Designing a Minibinder for a Ribonuclease P Protein

A phenylalanine stood out in a site crowded with lysines and arginines, on the ribonuclease P protein component from Mucispirillum. Nobody measured binding here: every structure and effect came from a model that predicts structures.

Target sequence: MLLKEDVQKVVNALQFKPESFPRSNHVCKSKEFTLIYTGKRVSGSMFIVYYNILGSAGKAGFTVSKKVSKSSVERNKLKRRLREIYRRNKSKLPANISVIIRALPKAAGADFNEIKREILSLFNTIASKEHSNNAGKVL

Starting binder, 80 residues: PDEFFAGFELVGRLPLKKVIIEVYRDGDVYIVYEVEEGTFMIADKEDALQTLLETLNELDPEDPEDRAMVEALKREVRAQ

Structure prediction before any mutation:
Amino acid sequence: MLLKEDVQKVVNALQFKPESFPRSNHVCKSKEFTLIYTGKRVSGSMFIVYYNILGSAGKAGFTVSKKVSKSSVERNKLKRRLREIYRRNKSKLPANISVIIRALPKAAGADFNEIKREILSLFNTIASKEHSNNAGKVL
Amino acid sequence: PDEFFAGFELVGRLPLKKVIIEVYRDGDVYIVYEVEEGTFMIADKEDALQTLLETLNELDPEDPEDRAMVEALKREVRAQ
């Protein structure tokens, strides 16, 4: 009985019921979250990577629309694959970079090696552009 | 709440042993954030619930209280 009430409180939070307060539209999205989408991007045939170098420790977000797959299981599987690739390769990105990786419809049915190859290529492009190793003596 | 998601409402937090999950919401958009990894999923409600269920299914906590919480949450998520 006590456990049921405590579980119900957690379940209500997991069901994403807002409190009864109206939400303000003025700050529906964070400044930092918005700065990623309005920052720079690199694109391939299967993915777009939005990125920004922010002052805080970097984060990575993953999104897969229903246009890629109508199956929630398959969309989440793709998101988890992208997260794993990021986790293992984030050291290739500049420090404090935040990214959002968006799957495009062509990502549907791609195998893991095709996905990894494109993501790593996009990461290399970001690193090159942001290092901008300056053919001169940029140091 | 993490200020990176300021403007979203924090609607859930699961501080499990080695995994801390926070759920944020703004309208129909949900964020399922793994705090220690610094990674998040951008999802609708269906995908957010599926992500939570998959994460819970992968946990095998040894603490009896944590195990009971995980099993209760799985039952409630599946009932959705």
């Amino acid at each position: 009985m006590l456990l049921k009430e405590d579980v119900q409180k957690v379940v209500n939070a997991l069901q994403f019921k807002p409190e009864s307060f109206p939400r303000s539209n003025h700050v529906c999205k964070s400044k930092e979250f918005t700065l990623i989408y309005t920052g720079k991007r690199v694109s391939g045939s299967m993915f777009i990577v939005y990125y920004n170098i922010l002052g805080s420790a970097g984060k990575a977000g993953f999104t897969v629309s229903k246009k890629v797959s109508k199956s929630s299981v398959e969309r989440n599987k793709l998101k988890r694959r992208l997260r794993e690739i990021y986790r293992r390769n984030k050291s290739k990105l500049p420090a404090n970079i935040s990214v959002i990786i968006r799957a495009l419809p062509k990502a549907a049915g791609a195998d893991f090696n095709e996905i990894k190859r494109e993501i790593l290529s996009l990461f290399n492009t970001i690193a090159s552009k942001e290092h901008s190793n300056n053919a001169g003596k940029v140091l | 709440p993490d200020e990176f998601f300021a403007g979203f409402e924090l609607v859930g937090r699961l501080p499990l042993k080695k995994v801390i999950i926070e759920v944020y919401r703004d309208g129909d958009v949900y964020i399922v954030y793994e705090v220690e990894e610094g990674t998040f999923m951008i999802a609708d409600k269906e995908d957010a619930l599926q992500t939570l269920l998959e994460t819970l299914n992968e946990l095998d906590p040894e603490d009896p209280e944590d195990r009971a919480m995980v099993e209760a949450l799985k039952r409630e998520v599946r009932a959705q």

Each candidate was made from the best design so far, called the parent, and compared with it. Changes were always to the binder.

1. Glutamine 80, at the binder's tail, lay against target Gln15 and was changed to isoleucine. The prediction hardly moved, and the parent stayed. Ile80 found no lasting partner, so the original contact probably mattered little.

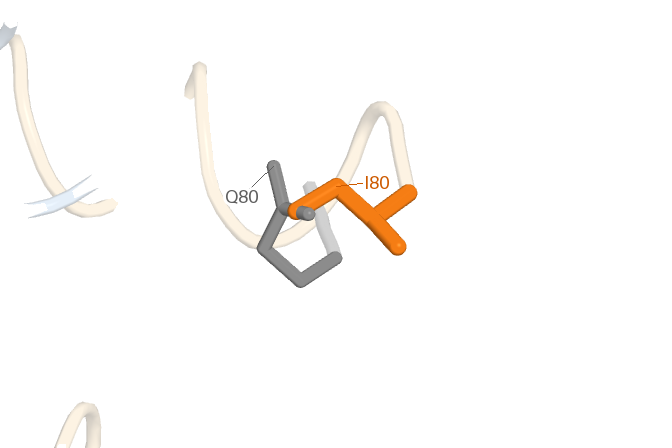
Glutamine 80 to isoleucine, with the old side chain gray and the new orange; target residues, blue in these close-ups, are too distant to appear. These views use one predicted model apiece and draw its polar contacts as dashes; the discussion ignores those that don't recur across predictions.

2. Glycine 38 to aspartate and methionine 41 to aspartate altered the binder's fourth strand. Gly38 had paired backbones with target Ala60, while Met41 touched target Phe62, Lys79, Arg80 and Arg83. This candidate finished about level, leaving the parent in place. Asp38 added a salt bridge to Lys59; Asp41 bridged to Arg83 but left Phe62 and Arg80. Charge pairing may have offset lost packing.

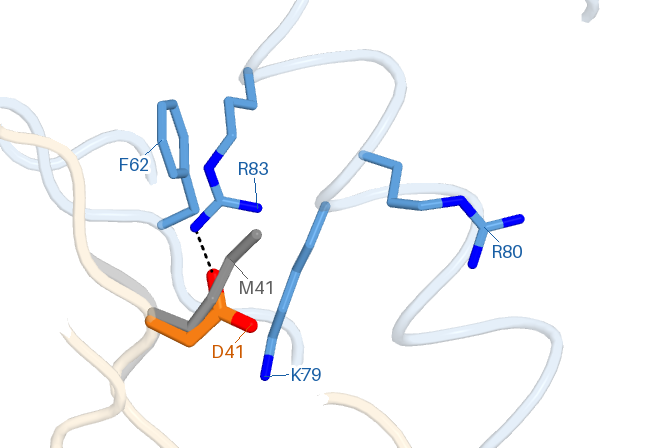
Methionine 41 to aspartate, with target Phe62, Lys79, Arg80 and Arg83.

3. Proline 1, which had no stable target contact, became methionine. The modelled interface improved, making this the new parent. Met1 found no partner either, and the contacts did not explain the gain.

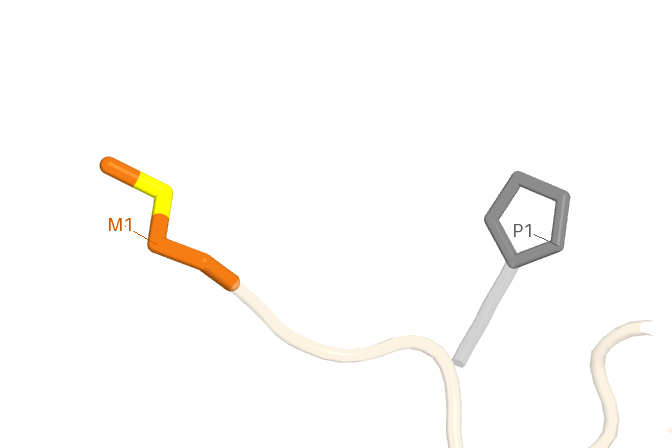
Proline 1 to methionine, with no target residue near enough to draw.

4. Aspartate 2 to glutamate accompanied aspartate 47 to methionine. Asp2 had no steady partner, whereas Asp47, in the first helix, hydrogen-bonded to target Ser72 and formed salt bridges with Arg75 and Lys79. The pair was expected to hurt and was dropped. Glu2 reached target Lys59, but Met47 merely rested against Val64 and Arg75, plausibly a poor exchange for those polar bonds.

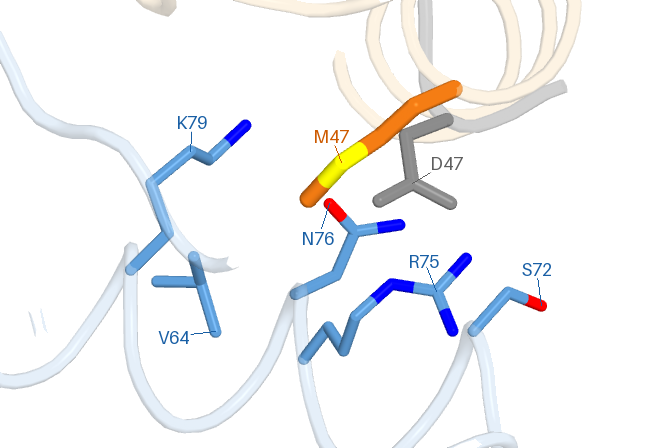
Aspartate 47 to methionine, with target Val64, Ser72, Arg75, Asn76 and Lys79.

5. Phenylalanine 8, in a loop against target Phe33, became leucine, and the now unengaged glutamine 80 became tyrosine. The candidate came out behind in the prediction and was discarded. Leu8 lay against target Lys29 and Ser30 instead, while Tyr80 hydrogen-bonded to Gln15. Losing the contact between aromatic rings may have been the cost.

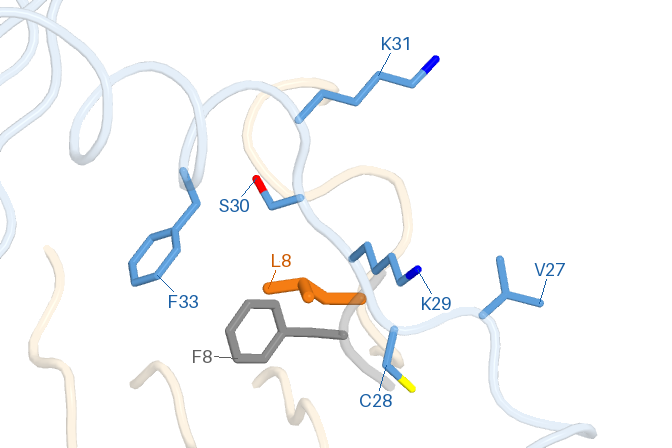
Phenylalanine 8 to leucine, with target residues Val27 through Lys31 and Phe33.

6. Isoleucine 20 to threonine came with alanine 43 to serine. Ile20 lacked a steady target contact, and Ala43, on the fourth strand, only grazed target Lys79. Together they were predicted to boost binding, and both were carried forward. Thr20 remained unengaged, while Ser43 hydrogen-bonded to Lys79. A small hydroxyl group suited that amine, although neither change was tested alone.

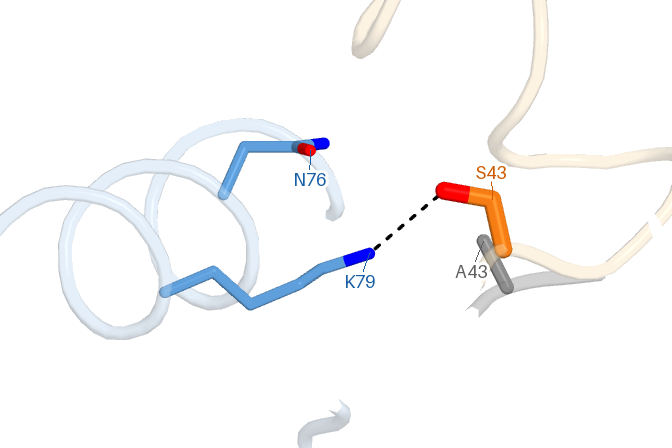
Alanine 43 to serine, with target Asn76 and Lys79.

7. Methionine 41, still against target Phe62, Lys79, Arg80 and Arg83, was changed to aspartate by itself. The modelled interface deteriorated sharply, so methionine stayed. Asp41 again bridged to Arg83, but the binder shifted and its Ile42 lost contacts with target Thr63 and Lys79. Methionine's long, nonpolar chain probably helped seat the strand. Asp38 may have compensated in candidate 2, though that parent differed.

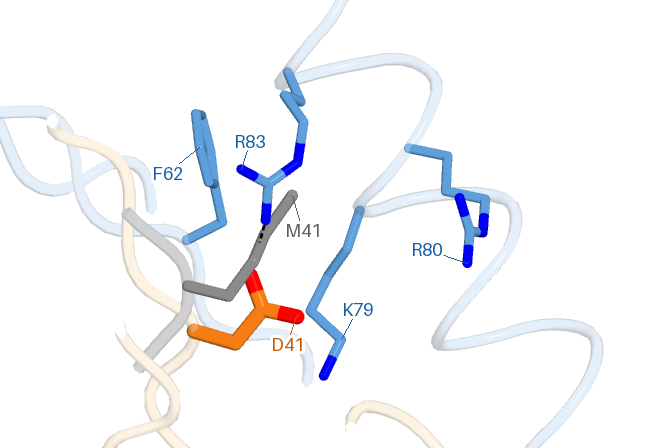
Methionine 41 to aspartate, shown beside target Phe62, Lys79, Arg80 and Arg83.

8. Aspartate 47, then bonded to target Ser72 and Arg75, became lysine. This was predicted to diminish binding, and the parent was retained. Lys47 lost those bonds and put a positive charge beside Arg75, suggesting repulsion where there had been attraction.

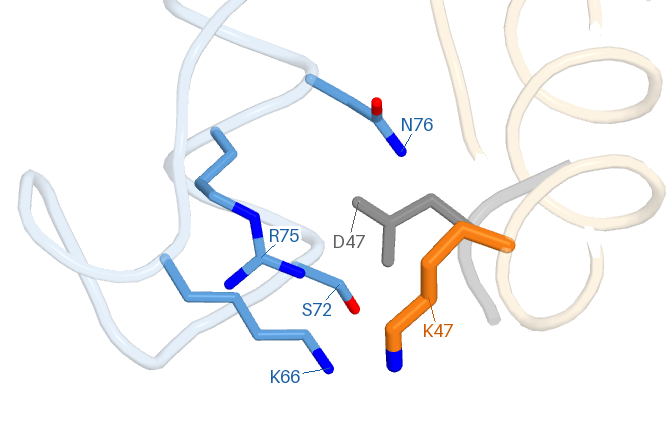
Aspartate 47 to lysine, with target Lys66, Ser72, Arg75 and Asn76.

9. Glycine 38 to asparagine was paired with asparagine 57 to aspartate. Gly38 offered only its backbone bond to target Ala60, and Asn57, in the first helix, had no regular partner. Coming out ahead in the prediction, this candidate became the parent. The binder shifted, and Asn38 kept the Ala60 bond while adding hydrogen bonds to target Lys59 and the Gly58 backbone. Its amide was the likelier contributor, although the unengaged Asp57 also made the binder more negative against a positive site.

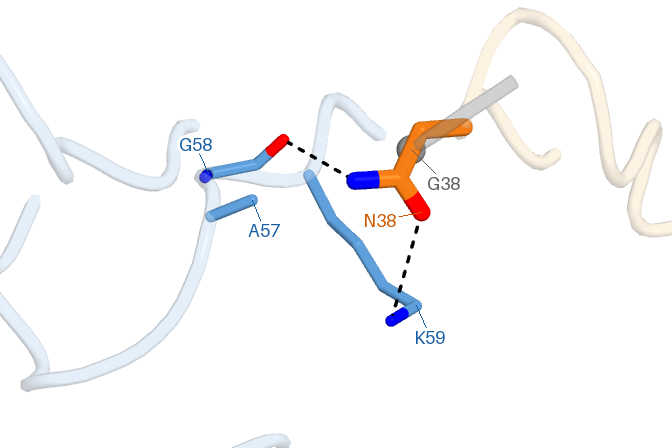
Glycine 38 to asparagine, with target Ala57, Gly58 and Lys59.

10. Glycine 7, which brushed target His26, became isoleucine, and isoleucine 42, nestled against target Phe33, Thr63 and Ile100, became valine. The modelled interface deteriorated, and neither change was kept. In a different pose, Ile7 met target Ser30, while Val42 kept its backbone bonds but lost Phe33 and Ile100. Valine may have been too short for that hydrophobic patch.

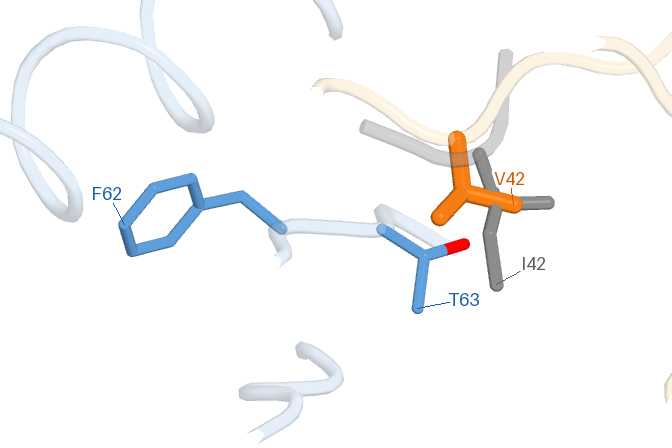
Isoleucine 42 to valine, with target Phe62 and Thr63.

11. Glutamate 37 to aspartate came with glutamate 54 to lysine. Glu37 had leaned on target Arg87, and Glu54 had formed a salt bridge with target Arg80. The prediction put this candidate behind, so the parent stood. The pose shifted and Asp37 gained a bridge to Arg87, but Lys54 only touched Arg80. The charge reversal seemed the likelier liability.

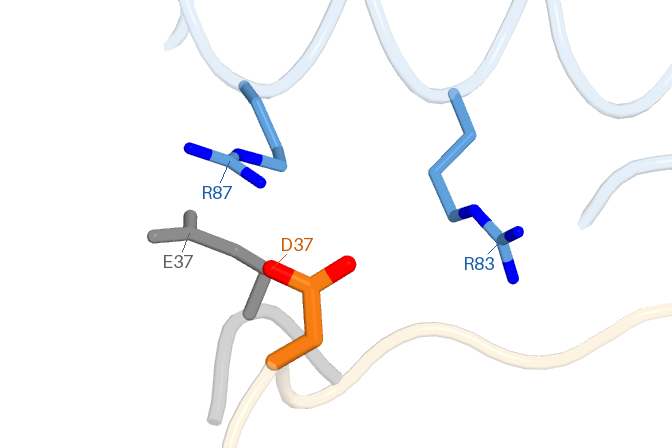
Glutamate 37 to aspartate, with target Arg83 and Arg87.

12. Isoleucine 31, on the third strand against target Phe33, became arginine. Glutamate 46, which bridged target Lys66 and Arg75 and touched Ser72, became aspartate. These changes were expected to hurt badly and were rejected. In a shifted pose, Arg31 still touched Phe33, while Asp46 kept only Lys66. Either a charge on the hydrophobic patch or the shorter acid could have been responsible.

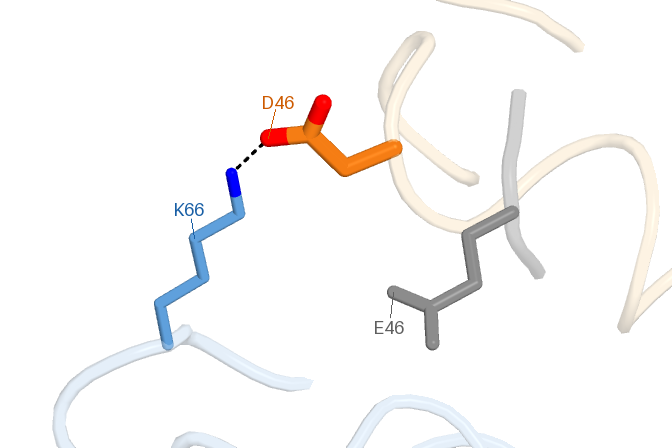
Glutamate 46 to aspartate, with target Lys66.

13. Isoleucine 31 to valine joined aspartate 47 to glutamate. Ile31 had contacted target Phe33, and Asp47 had bonded to target Ser72, Arg75, Asn76 and Lys79. Predicted binding diminished, and the parent remained. The binder shifted, with Val31 scarcely reaching Phe33 and Glu47 keeping the salt bridges but losing the hydrogen bonds. Side-chain length may have mattered at either position.

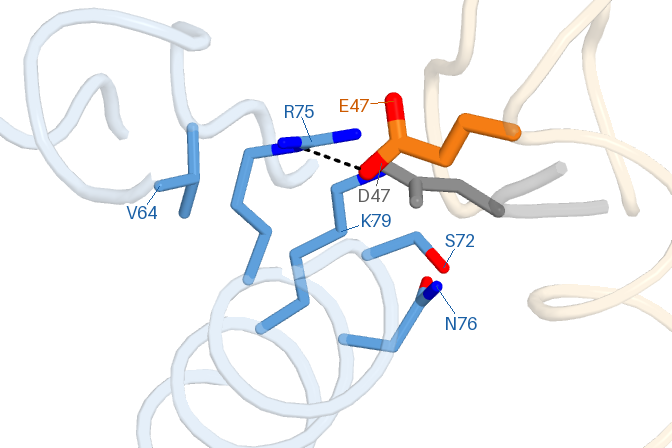
Aspartate 47 to glutamate, with target Val64, Ser72, Arg75, Asn76 and Lys79.

14. Phenylalanine 4, in a loop against target Glu32, Phe33, Ile36 and Lys59, became tyrosine. Glutamate 34, salt-bridged to target Arg83, became arginine. The candidate fell behind in the prediction and was set aside. As the pose shifted, Tyr4 lost Phe33 and Arg34 faced the like charge of Arg83, both plausible costs.

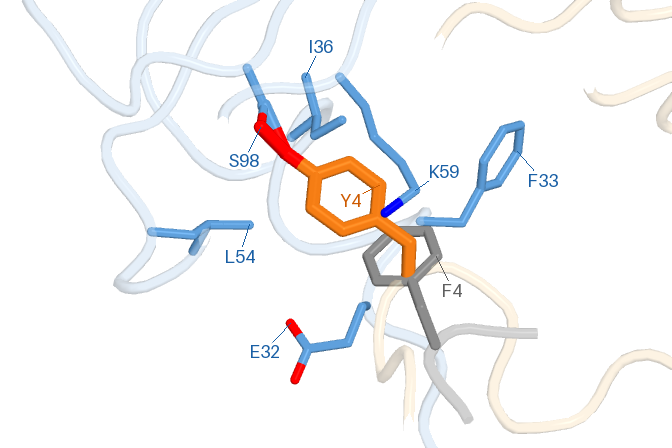
Phenylalanine 4 to tyrosine, with target Glu32, Phe33, Ile36, Leu54, Lys59 and Ser98.

15. Glutamate 37, beside target Arg87, became lysine, while glutamine 50, against target Ser72, Val73 and Asn76, became tryptophan. A large deterioration in the modelled interface left the parent unchanged. Lys37 sat near the positive Arg83 and Arg87, and Trp50 kept the same neighbors in a shifted pose. Repulsion, perhaps compounded by tryptophan's bulk, was a reasonable explanation.

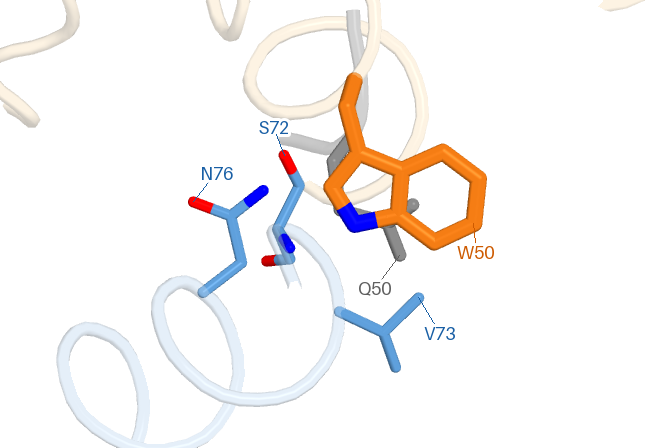
Glutamine 50 to tryptophan, with target Ser72, Val73 and Asn76.

16. Tyrosine 33 to arginine came with asparagine 38 to glutamate. Both old residues touched target Lys59, and Asn38 also hydrogen-bonded to it and to the Gly58 and Ala60 backbone. The pair was expected to hurt and was not adopted. The pose shifted, Glu38 bridged to Lys59 but lost the Gly58 bond, and Arg33 brought like charge near Lys59. That repulsion may have outweighed the new bridge.

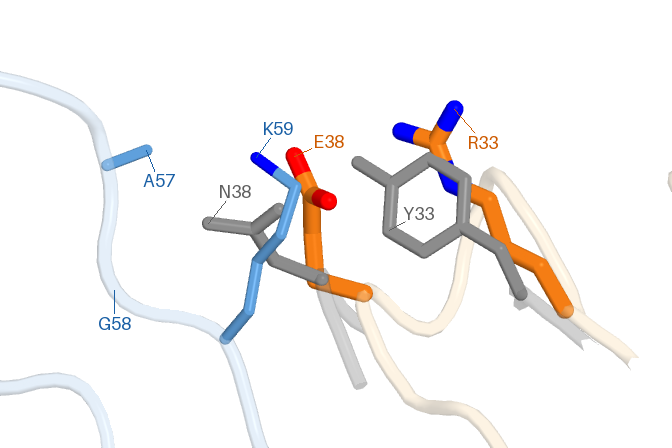
Asparagine 38 to glutamate and tyrosine 33 to arginine, with target Ala57, Gly58 and Lys59.

Candidate 9 was the best overall, far ahead of the starting design in the prediction and with a confidently modelled interface. It carried Met1, Thr20, Asn38, Ser43 and Asp57.

Final binder: MDEFFAGFELVGRLPLKKVTIEVYRDGDVYIVYEVEENTFMISDKEDALQTLLETLDELDPEDPEDRAMVEALKREVRAQ

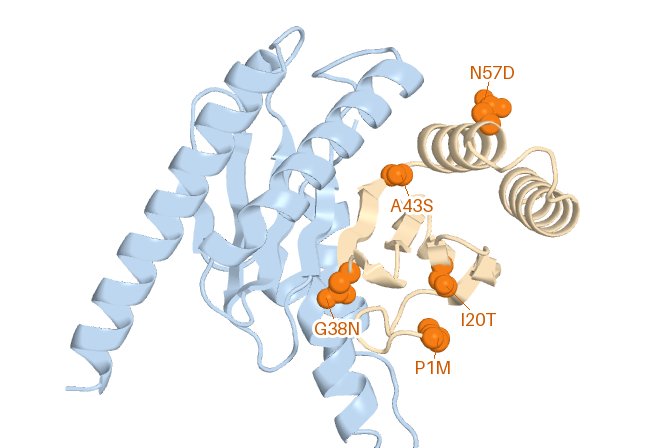
The final complex, with the target pale blue, the binder pale orange and the changed side chains as orange spheres.

The predictions favored a binder strand, residues 38 to 43, pairing backbones with target Ala60 and Phe62. Hydrophobic binder residues Phe4, Phe8, Ile31, Phe40 and Ile42 gathered around target Phe33, while Met41 lay along target Lys79 and Arg80. Small polar side chains, binder Asn38 and Ser43, suited target Lys59 and Lys79, though each arrived with a second change.

Around this core, the predictions favored acids: binder Glu34 facing target Arg83, Glu46 facing Lys66 and Arg75, Asp47 facing Arg75 and Lys79, and Glu54 facing Arg80. With the caution that most changes came in pairs, they argued against positive charges near these basic residues, smaller side chains around target Phe33, altered acid lengths at binder positions 46 and 47, and trading the packing of binder Met41 for a salt bridge alone.